# Substitutions in an antibody Fv modelled against a Pseudoalteromonas ABM domain protein

The binder, an antibody Fv, covered a largely helical surface and the adjoining strands of an ABM domain-containing protein from Pseudoalteromonas. Every structure and effect reported here was computed rather than measured.

Target: MSTNYVEIATFKLANGVTEADFLEQNEHFMAYIKAQPGLLYRSVSKHADSGVYTDLVYWNTLDDAKRVQAAFEHEPVCQQFAALIDKDSLSLALTEVVAQTPCSE

Starting design: VH: EVQLVESGGGLVQPDGSLRLSCAVSGYDELELSRMNWIRQTPGKGLEWVASVLDIGTTSYNPSVKGRITISRDGSKNTFYLQMNSLRAEDTAVYYCAKFTDIYFFEPSAVWGQGTLVTVSS VL: DIQLTQSPSSLSASVGDRVTITCRASKSLRGYGYNFLNWYQQKPGRAPKLLIYAASSLQSGVPSRFSGSGSGTDFTLTISSLQPEDFATYYCQQYRSSSWTFGQGTKVEIK

The two are predicted to dock like this:
């Protein structure tokens, strides 16, 4: 049985970056990540009071997740997205999914 | 805590072969990591030799011209550096070093204590 | 192949001095908000220790007197108030490409 993985990132936007700037670049990153093998689901949410964003990405396999993590060294769209993040605020975890609801309804 | 222990160094004749090993403890398979061999000589300082990502991608310093192969065992607990056709300039202290994903967040950068390789002339 | 040139090759300074070491890359190390440059400290007989990552970010447990700055091709390591334990050789290292390279090192001696 294949184990699924969830990548959990929390962060604030870099100094001088607006949410509009972030969401615009996120559209480009979303197009990239949707094309990647093994993507199951992604959402980005925000805690309004703190300005902290949570990026959740579900992957089919551990290697699928790691391949996209490694892509940040070379892929301009990944680097452009990461440039909008305050790197000192970033927390990233990759964890094993041990339970989840069915996809439809 | 990750710990790295190199072994397999020693004295070897020119044109000989040697395999270095790096035993890794505390490895977290959920972390994307890059395992490296980096060598150091008094005259040339630090020189990167080879890397392998835990997803299998390898990279080599052009100066080793296919004489050197980095690999790992299936458990990912041991990494190897196979060195063939050894030359005097390969004499160095060889370190293995583990780096985590540097792009997103604070890396973990752990080095072994080194193993000496001497190619006698 | 990205070459790194450090300056100076060595220096002597007194405790309390501000020390500045530069690293120049033959190609840009910038990748959209990141500069792929590390600084290491190495004492004799020891493996290098990471001080600064991403050009300017201080590694946990490293004293705040160490700082990194610069972008693109020109980078600086600064020690704001040199301490006796800072006697070491300092290296810059790029990881912009999969073919990593190190600067030739800067030896810092305490007067």
């Amino acid at each position: 049985m294949s184990t699924n993985y969830v990548e959990i990132a929390t962060f604030k936007l870099a100094n001088g970056v607006t949410e509009a700037d972030f969401l615009e670049q996120n559209e480009h990153f979303m197009a990239y990540i949707k094309a990647q093998p093994g993507l199951l689901y992604r959402s980005v949410s925000k805690h309004a009071d703190s300005g902290v964003y949570t990026d959740l990405v579900y992957w089919n396999t551990l290697d699928d997740a790691k391949r996209v993590q490694a892509a940040f060294e070379h892929e301009p769209v990944c680097q452009q997205f990461a440039a909008l993040i305050d790197k000192d605020s970033l927390s990233l975890a990759l964890t094993e999914v041990v339970a989840q609801t069915p996809c439809s309804e | 805590e990750v710990q790295l222990v190199e072994s397999g160094g020693g004295l070897v004749q020119p044109d000989g072969s040697l395999r270095l090993s790096c035993a890794v403890s505390g490895y977290d398979e959920l972390e994307l990591s890059r395992m490296n061999w980096i060598r150091q000589t008094p005259g040339k300082g630090l020189e990167w030799v080879a890397s392998v990502l835990d997803i299998g991608t390898t990279s080599y310093n052009p100066s080793v011209k296919g004489r050197i192969t980095i690999s790992r065992d299936g458990s990912k607990n041991t990494f190897y550096l196979q060195m063939n056709s050894l030359r005097a300039e390969d004499t160095a202290v060889y370190y293995c070093a583990k780096f985590t994903d540097i792009y997103f967040f604070e890396p973990s950068a752990v080095w072994g204590q080194g193993t000496l390789v001497t190619v006698s002339s | 192949d990205i070459q790194l040139t450090q300056s100076p090759s060595s220096l002597s300074a007194s405790v309390g001095d501000r020390v500045t070491i530069t690293c120049r890359a033959s190609k840009s190390l910038r990748g959209y908000g990141y500069n792929f440059l590390n600084w290491y400290q190495q004492k004799p007989g020891r493996a290098p220790k990471l001080l600064i990552y991403a050009a300017s970010s201080l590694q946990s447990g490293v004293p705040s007197r160490f700082s990194g700055s610069g972008s693109g091709t020109d980078f600086t390591l600064t020690i704001s108030s040199l301490q006796p334990e800072d006697f070491a050789t300092y290296y810059c290292q790029q990881y912009r490409s999969s073919s990593w390279t190190f600067g030739q090192g800067t030896k810092v001696e305490i007067k």

Numbering runs sequentially along each chain. Binder residues are marked VH or VL, and unmarked residues belong to the target. Each mutant was built on and compared with the best design so far, called the reference.

## 1. VH L32Y, VH R34F and VL Y32D

VH L32 lay against K66, Q69 and A70, VH R34 formed a salt bridge with E73, and VL Y32 rested on Q79 and Q80. Together, the substitutions reduced predicted affinity. No reliable pose emerged, and the effects of the three could not be separated.

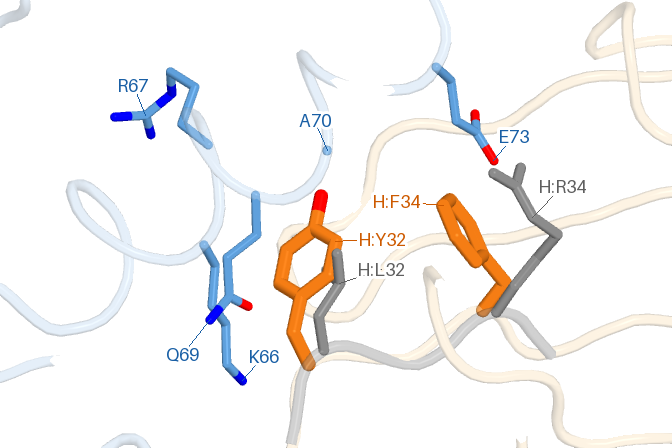
VH L32Y and VH R34F near K66, Q69, A70 and E73, with old side chains gray, new ones orange and target residues blue. The close-ups each come from a single predicted structure, whose polar contacts are dashed; the text follows the consensus of the predictions, so the two can differ.

## 2. VH F104Y

VH F104, in CDR-H3, contacted L90. Carrying tyrosine there, the Fv was predicted to be a weaker binder than the reference. Its placement was uncertain, leaving no contacts to explain the cost of the added hydroxyl.

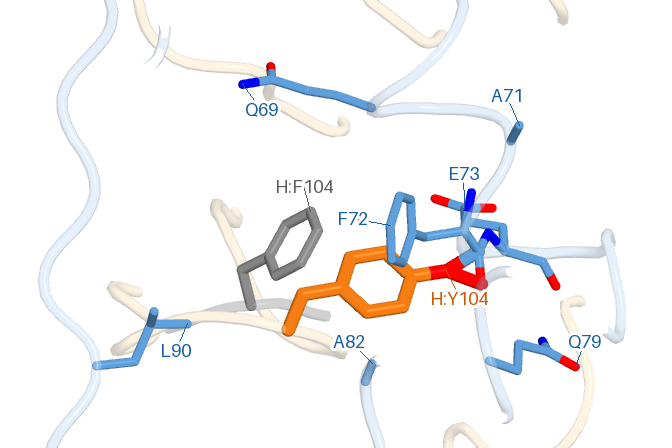
VH F104Y near F72, E73, Q79, A82 and L90.

## 3. VH F104M, VL G33S and VL Y34S

VH F104 touched L90 and VL Y34 touched K87, while VL G33 had no stable contact. Computed binding showed a loss relative to the reference. The mutant could not be placed with confidence, though removing two aromatic rings may have cost packing.

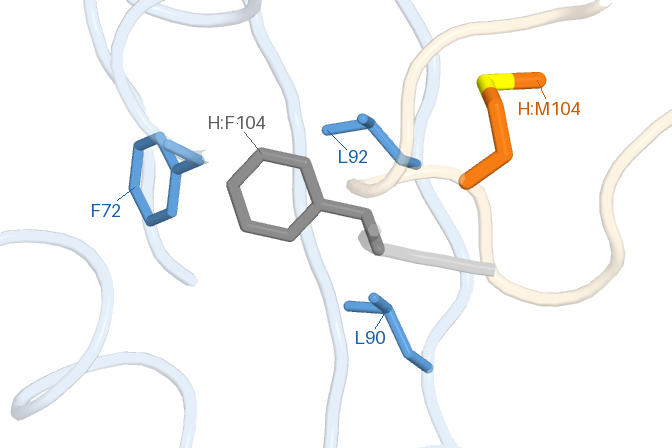
VH F104M near F72, L90 and L92.

## 4. VH D101I and VH F104Y

VH D101 made no persistent contact, and VH F104 lay on L90. The pair made the Fv a far better predicted binder, and this mutant became the reference.

VH I101 met E73, and VH Y104 lay against F72, E73, Q79 and A82. VH I102 and VH Y103 now covered L90, the latter also reaching L92. Since VH F104Y alone had been unfavorable, VH D101I appeared to make the difference, perhaps by removing an acid that would repel E73 in this arrangement.

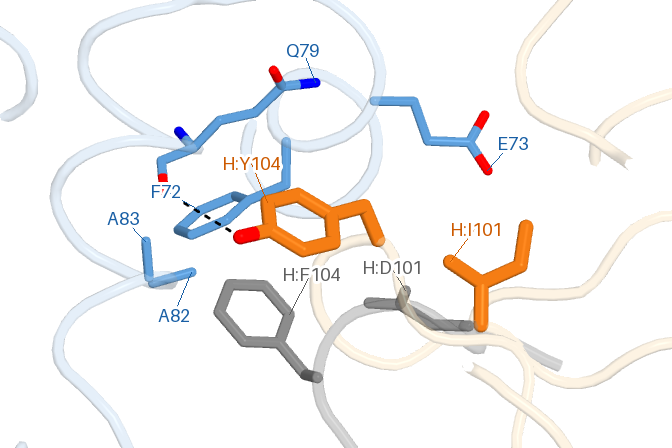
VH D101I and VH F104Y near F72, E73, Q79 and A82.

## 5. VH P107F

VH P107, late in CDR-H3, had no stable contact with the target. The modelled complex suggested that phenylalanine loosened binding. The new ring also found no partner, and although VH I55 gained contact with R67, the contacts did not explain the loss.

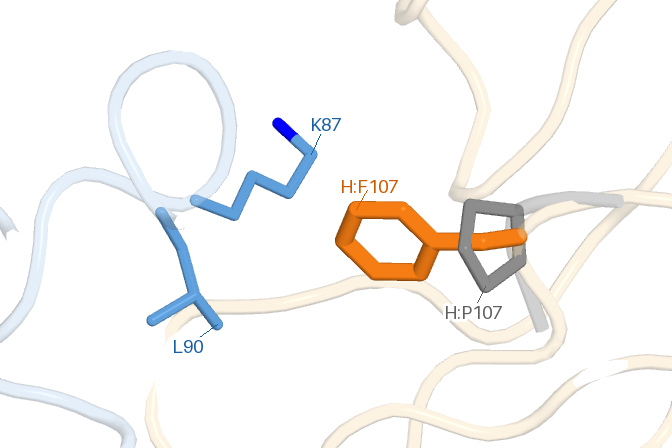
VH P107F near K87 and L90.

## 6. VH S59N, VH E106L and VL S98P

VH E106 sat close to the like-charged E73, whereas VH S59 and VL S98 made no lasting contact. The substitutions enhanced predicted affinity, and all three were carried forward.

VH L106 only grazed E73, the other two positions remained uninvolved, and VL S57 regained a hydrogen bond to K87. Relief of charge repulsion was a plausible cause, although VH E106L was not tested alone.

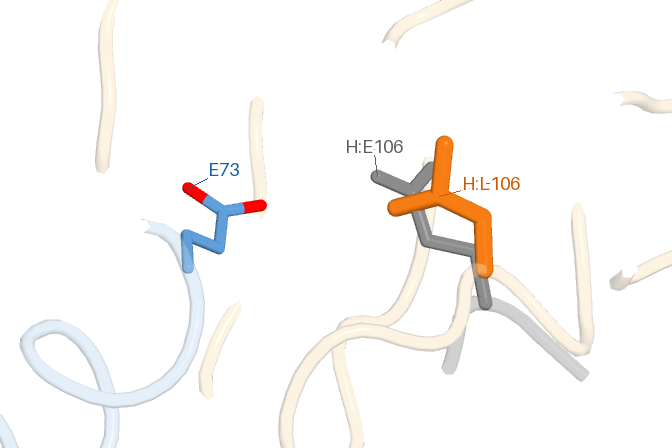
VH E106L beside E73.

## 7. VH E29D and VH Y103S

VH E29 held K66 through a backbone hydrogen bond and a salt bridge, and VH Y103 nestled among F72, A82, I85, L90 and L92. With both changes, the Fv was expected to bind much more weakly. VH D29 kept both interactions, but VH S103 scarcely reached F72, A82 and L90. Vacating this hydrophobic patch was the likelier cause.

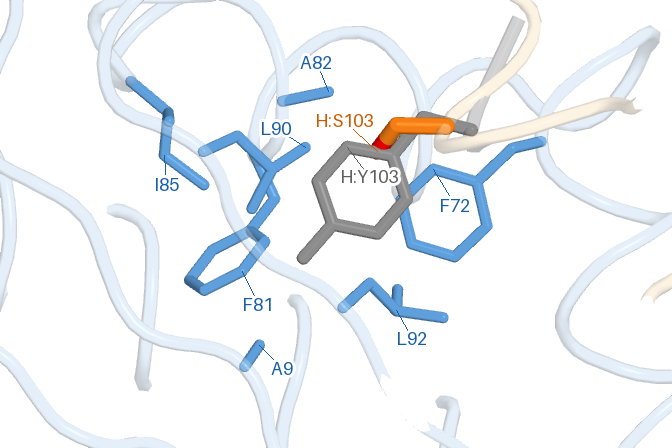
VH Y103S among F72, A82, I85, L90 and L92.

## 8. VH P107F

VH P107 still lacked a stable contact in the reference from mutant 6. Here, computed binding showed a gain, and the substitution was retained.

VH F107 merely brushed K87, but VH Y104 gained a hydrogen bond to the A83 backbone and VH F105 reached A82. The VH I101 contact with E73 and the VH E29 salt bridge were lost. Replacing proline may have let CDR-H3 settle differently, a benefit that, given mutant 5, apparently depended on the intervening substitutions.

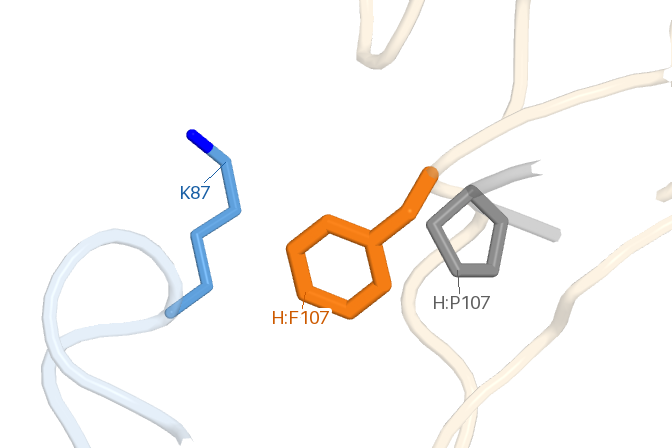
VH P107F beside K87.

## 9. VH Y103I, VL Y32V and VL S57Q

VH Y103 filled the hydrophobic patch, VL Y32 lay on Q79 and Q80 and hydrogen-bonded to Q79, and VL S57 hydrogen-bonded to K87. The mutant was a much poorer predicted binder than the reference. VH I103 kept only L90, VL V32 kept only its packing against Q79, and VL Q57 skimmed D88. Reduced nonpolar coverage and the two missing hydrogen bonds could each have contributed.

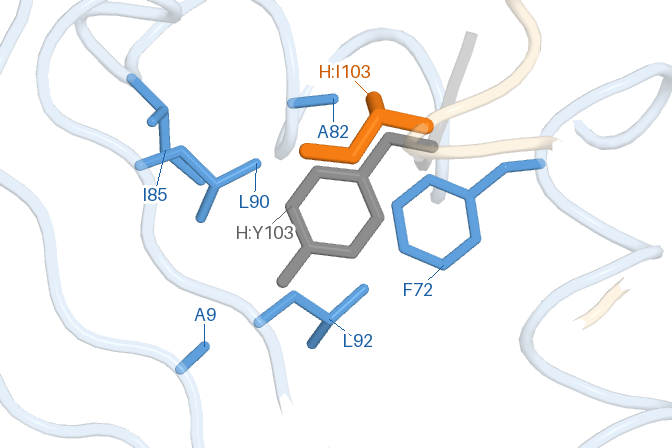
VH Y103I among F72, A82, I85, L90 and L92.

## 10. VH D54S and VH I102T

VH D54, in CDR-H2, formed a salt bridge with K66, and VH I102 rested on L90 and L92. Modelling suggested that the pair greatly loosened binding. VH S54 hardly reached K66, while VH T102 still touched both leucines. The lost charge pair probably mattered, though a polar threonine may also have suited the leucines less well.

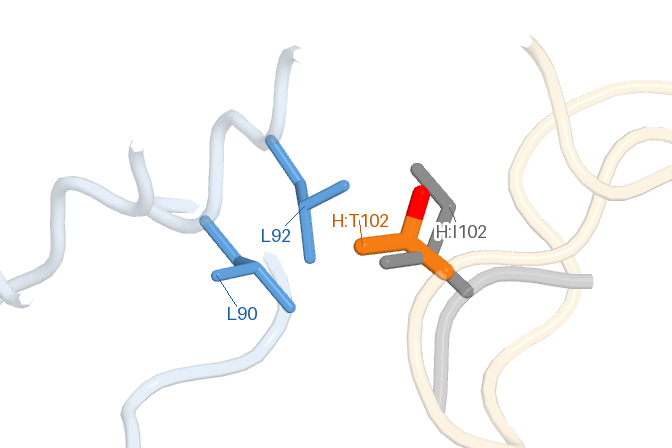
VH I102T beside L90 and L92.

## 11. VH L32F and VH D54N

VH L32 contacted K66, Q69 and A70, and VH D54 paired with K66. The substitutions sharply reduced predicted affinity. VH F32 left A70 for L92 and L94, and VH I102 lost L90, possibly through crowding. Neutral VH N54 still touched K66 without a salt bridge, and a regained bridge from VH E29 evidently did not make up the deficit.

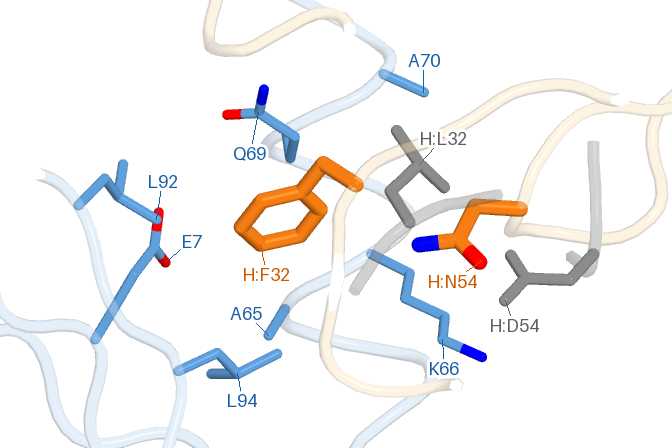
VH L32F and VH D54N near K66, Q69, A70, L92 and L94.

## 12. VH Y104R and VL A54L

VH Y104 lay on Q79 and A82 and hydrogen-bonded to the A83 backbone, while VL A54 just reached K87. Carrying both substitutions, the Fv was predicted to be a far weaker binder. VH R104 contacted F72, E73 and Q79 without forming a salt bridge, and VL L54 pressed against K87. Neighboring VH I102 and VH Y103 each lost a contact, suggesting a disturbed CDR-H3 fit.

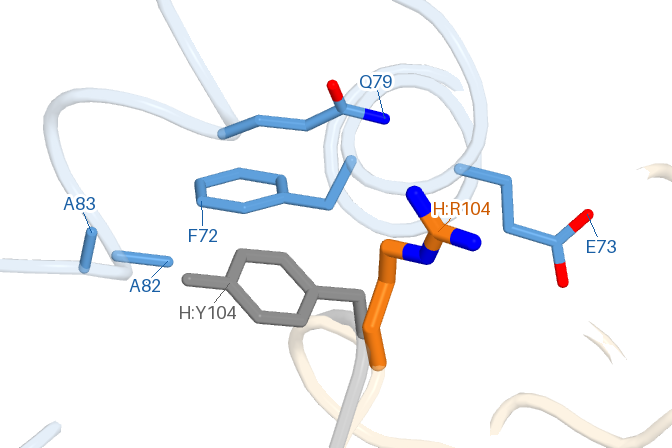
VH Y104R near F72, E73, Q79, A82 and A83.

## 13. VH E29D, VH L32P and VH I55T

All three original residues touched K66, with VH L32 also covering Q69 and A70, and VH I55 covering R67. The computed result was a loss relative to the reference. VH D29 kept its backbone hydrogen bond, but VH P32 only brushed Q69 and L92, VH T55 lost R67, and the VH D54 salt bridge disappeared. A looser hold around K66 was the probable reason.

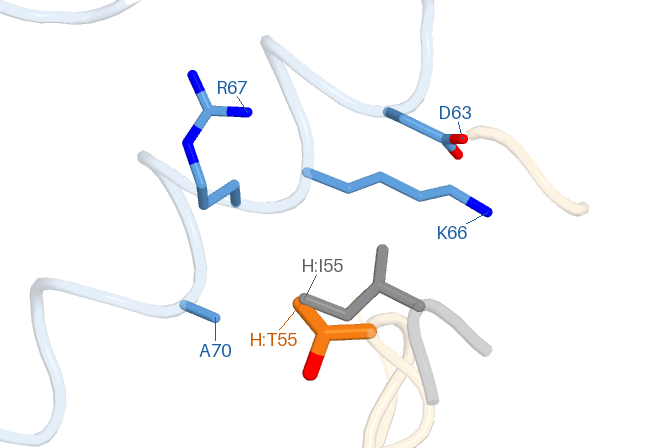
VH I55T near D63, K66, R67 and A70.

## 14. VH L32A, VH D54G and VH Y103F

VH L32 and VH D54 flanked K66, and VH Y103 occupied the patch between F72 and L92. The three changes made the Fv a far poorer predicted binder. No dependable pose was obtained. Truncating both neighbors of K66 might have sufficed, so the value of the VH Y103 hydroxyl remained unknown.

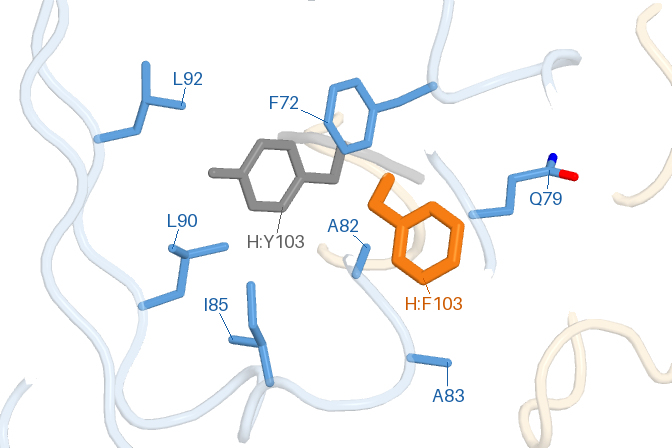
VH Y103F among F72, A82, I85, L90 and L92.

## 15. VH D54V

VH D54 both packed against K66 and paired with its charge. The modelled complex suggested that valine greatly loosened binding. VH V54 preserved the packing but not the salt bridge, and both VL tyrosines in CDR-L1 lost interactions. This single substitution, consistent with the serine, asparagine and glycine mutants, pointed to a need for negative charge here.

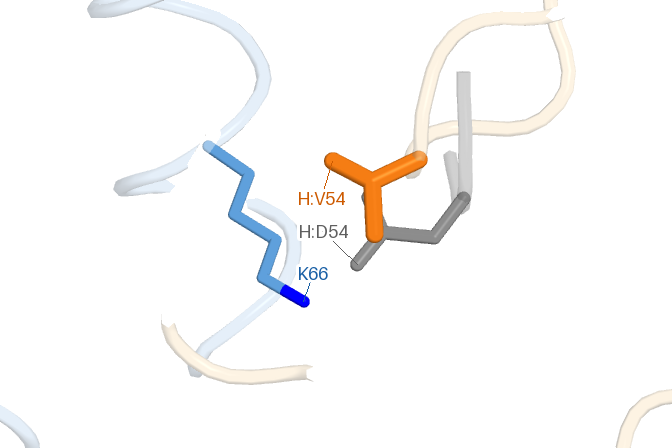
VH D54V beside K66.

## 16. VL Y34K

VL Y34, in CDR-L1, lay against K87. Lysine strongly reduced predicted affinity. VL K34 hydrogen-bonded to the I85 backbone instead, and VH Y104 lost its bond to A83. An aromatic ring can cushion the aliphatic stem of K87, whereas a second positive charge was probably repelled.

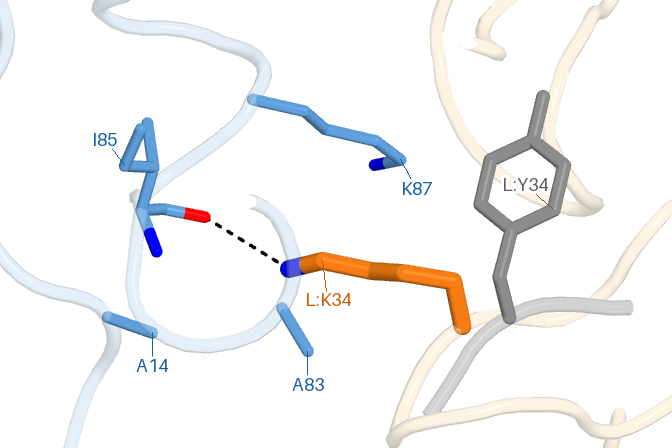
VL Y34K near A83, I85 and K87.

## 17. VL Y32M

VL Y32 rested on Q79 and Q80 and hydrogen-bonded to Q79. With methionine, the Fv was expected to be a much weaker binder. VL M32 touched both glutamines and A83, but the bond to Q79 vanished, as did that from VH Y104 to A83. Nonpolar contact apparently could not replace a hydroxyl-bearing ring on this polar surface.

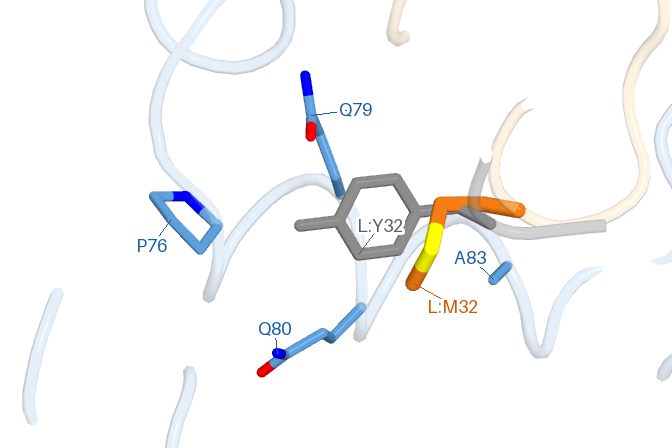
VL Y32M near P76, Q79, Q80 and A83.

## 18. VH R34N and VL Y34D

VH R34 formed a salt bridge with E73, and VL Y34 contacted K87. Computed binding showed a large loss. VH N34 scarcely reached E73, while VL D34 formed a salt bridge with K87, which lost its hydrogen bond to VL S57. The new charge pair seemingly did not compensate for losing the arginine, the ring or both.

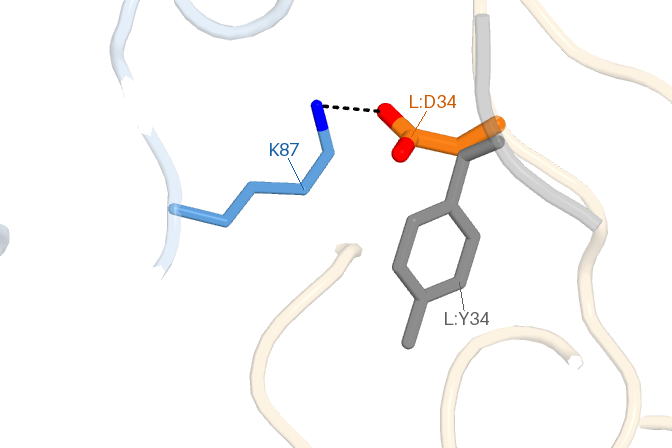
VL Y34D beside K87.

## Final design and what the predictions favored

Mutant 8 was the best overall, with a confidently modelled interface and far stronger predicted binding than the starting design. It carried VH S59N, VH D101I, VH F104Y, VH E106L, VH P107F and VL S98P.

Final design: VH: EVQLVESGGGLVQPDGSLRLSCAVSGYDELELSRMNWIRQTPGKGLEWVASVLDIGTTNYNPSVKGRITISRDGSKNTFYLQMNSLRAEDTAVYYCAKFTIIYYFLFSAVWGQGTLVTVSS VL: DIQLTQSPSSLSASVGDRVTITCRASKSLRGYGYNFLNWYQQKPGRAPKLLIYAASSLQSGVPSRFSGSGSGTDFTLTISSLQPEDFATYYCQQYRSPSWTFGQGTKVEIK

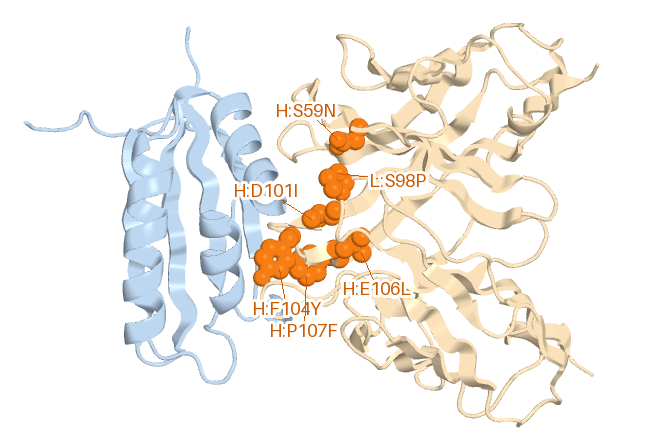
The final complex, with the target pale blue, the binder pale orange and side chains that differ from the start as orange spheres.

The predictions favored a hydrophobic CDR-H3 over F72, A82, I85, L90 and L92, with a large aromatic at VH 103 flanked by VH I102, VH Y104 and VH F105. Around K66 they favored an acid at VH 54 and aliphatic side chains at VH 32 and VH 55. Near E73 they favored arginine at VH 34 and uncharged residues at VH 101 and VH 106. Tyrosines at VL 32 and VL 34 suited Q79, Q80 and K87, with VL S57 adding a hydrogen bond. Evidence was most direct for VH D54 and these two tyrosines, each of which was replaced singly.

The predictions argued against placing like charges beside E73 or K87, neutralizing VH D54, or shrinking the side chain at VH 103. The benefits seen with VH F104Y and VH P107F depended on the accompanying substitutions.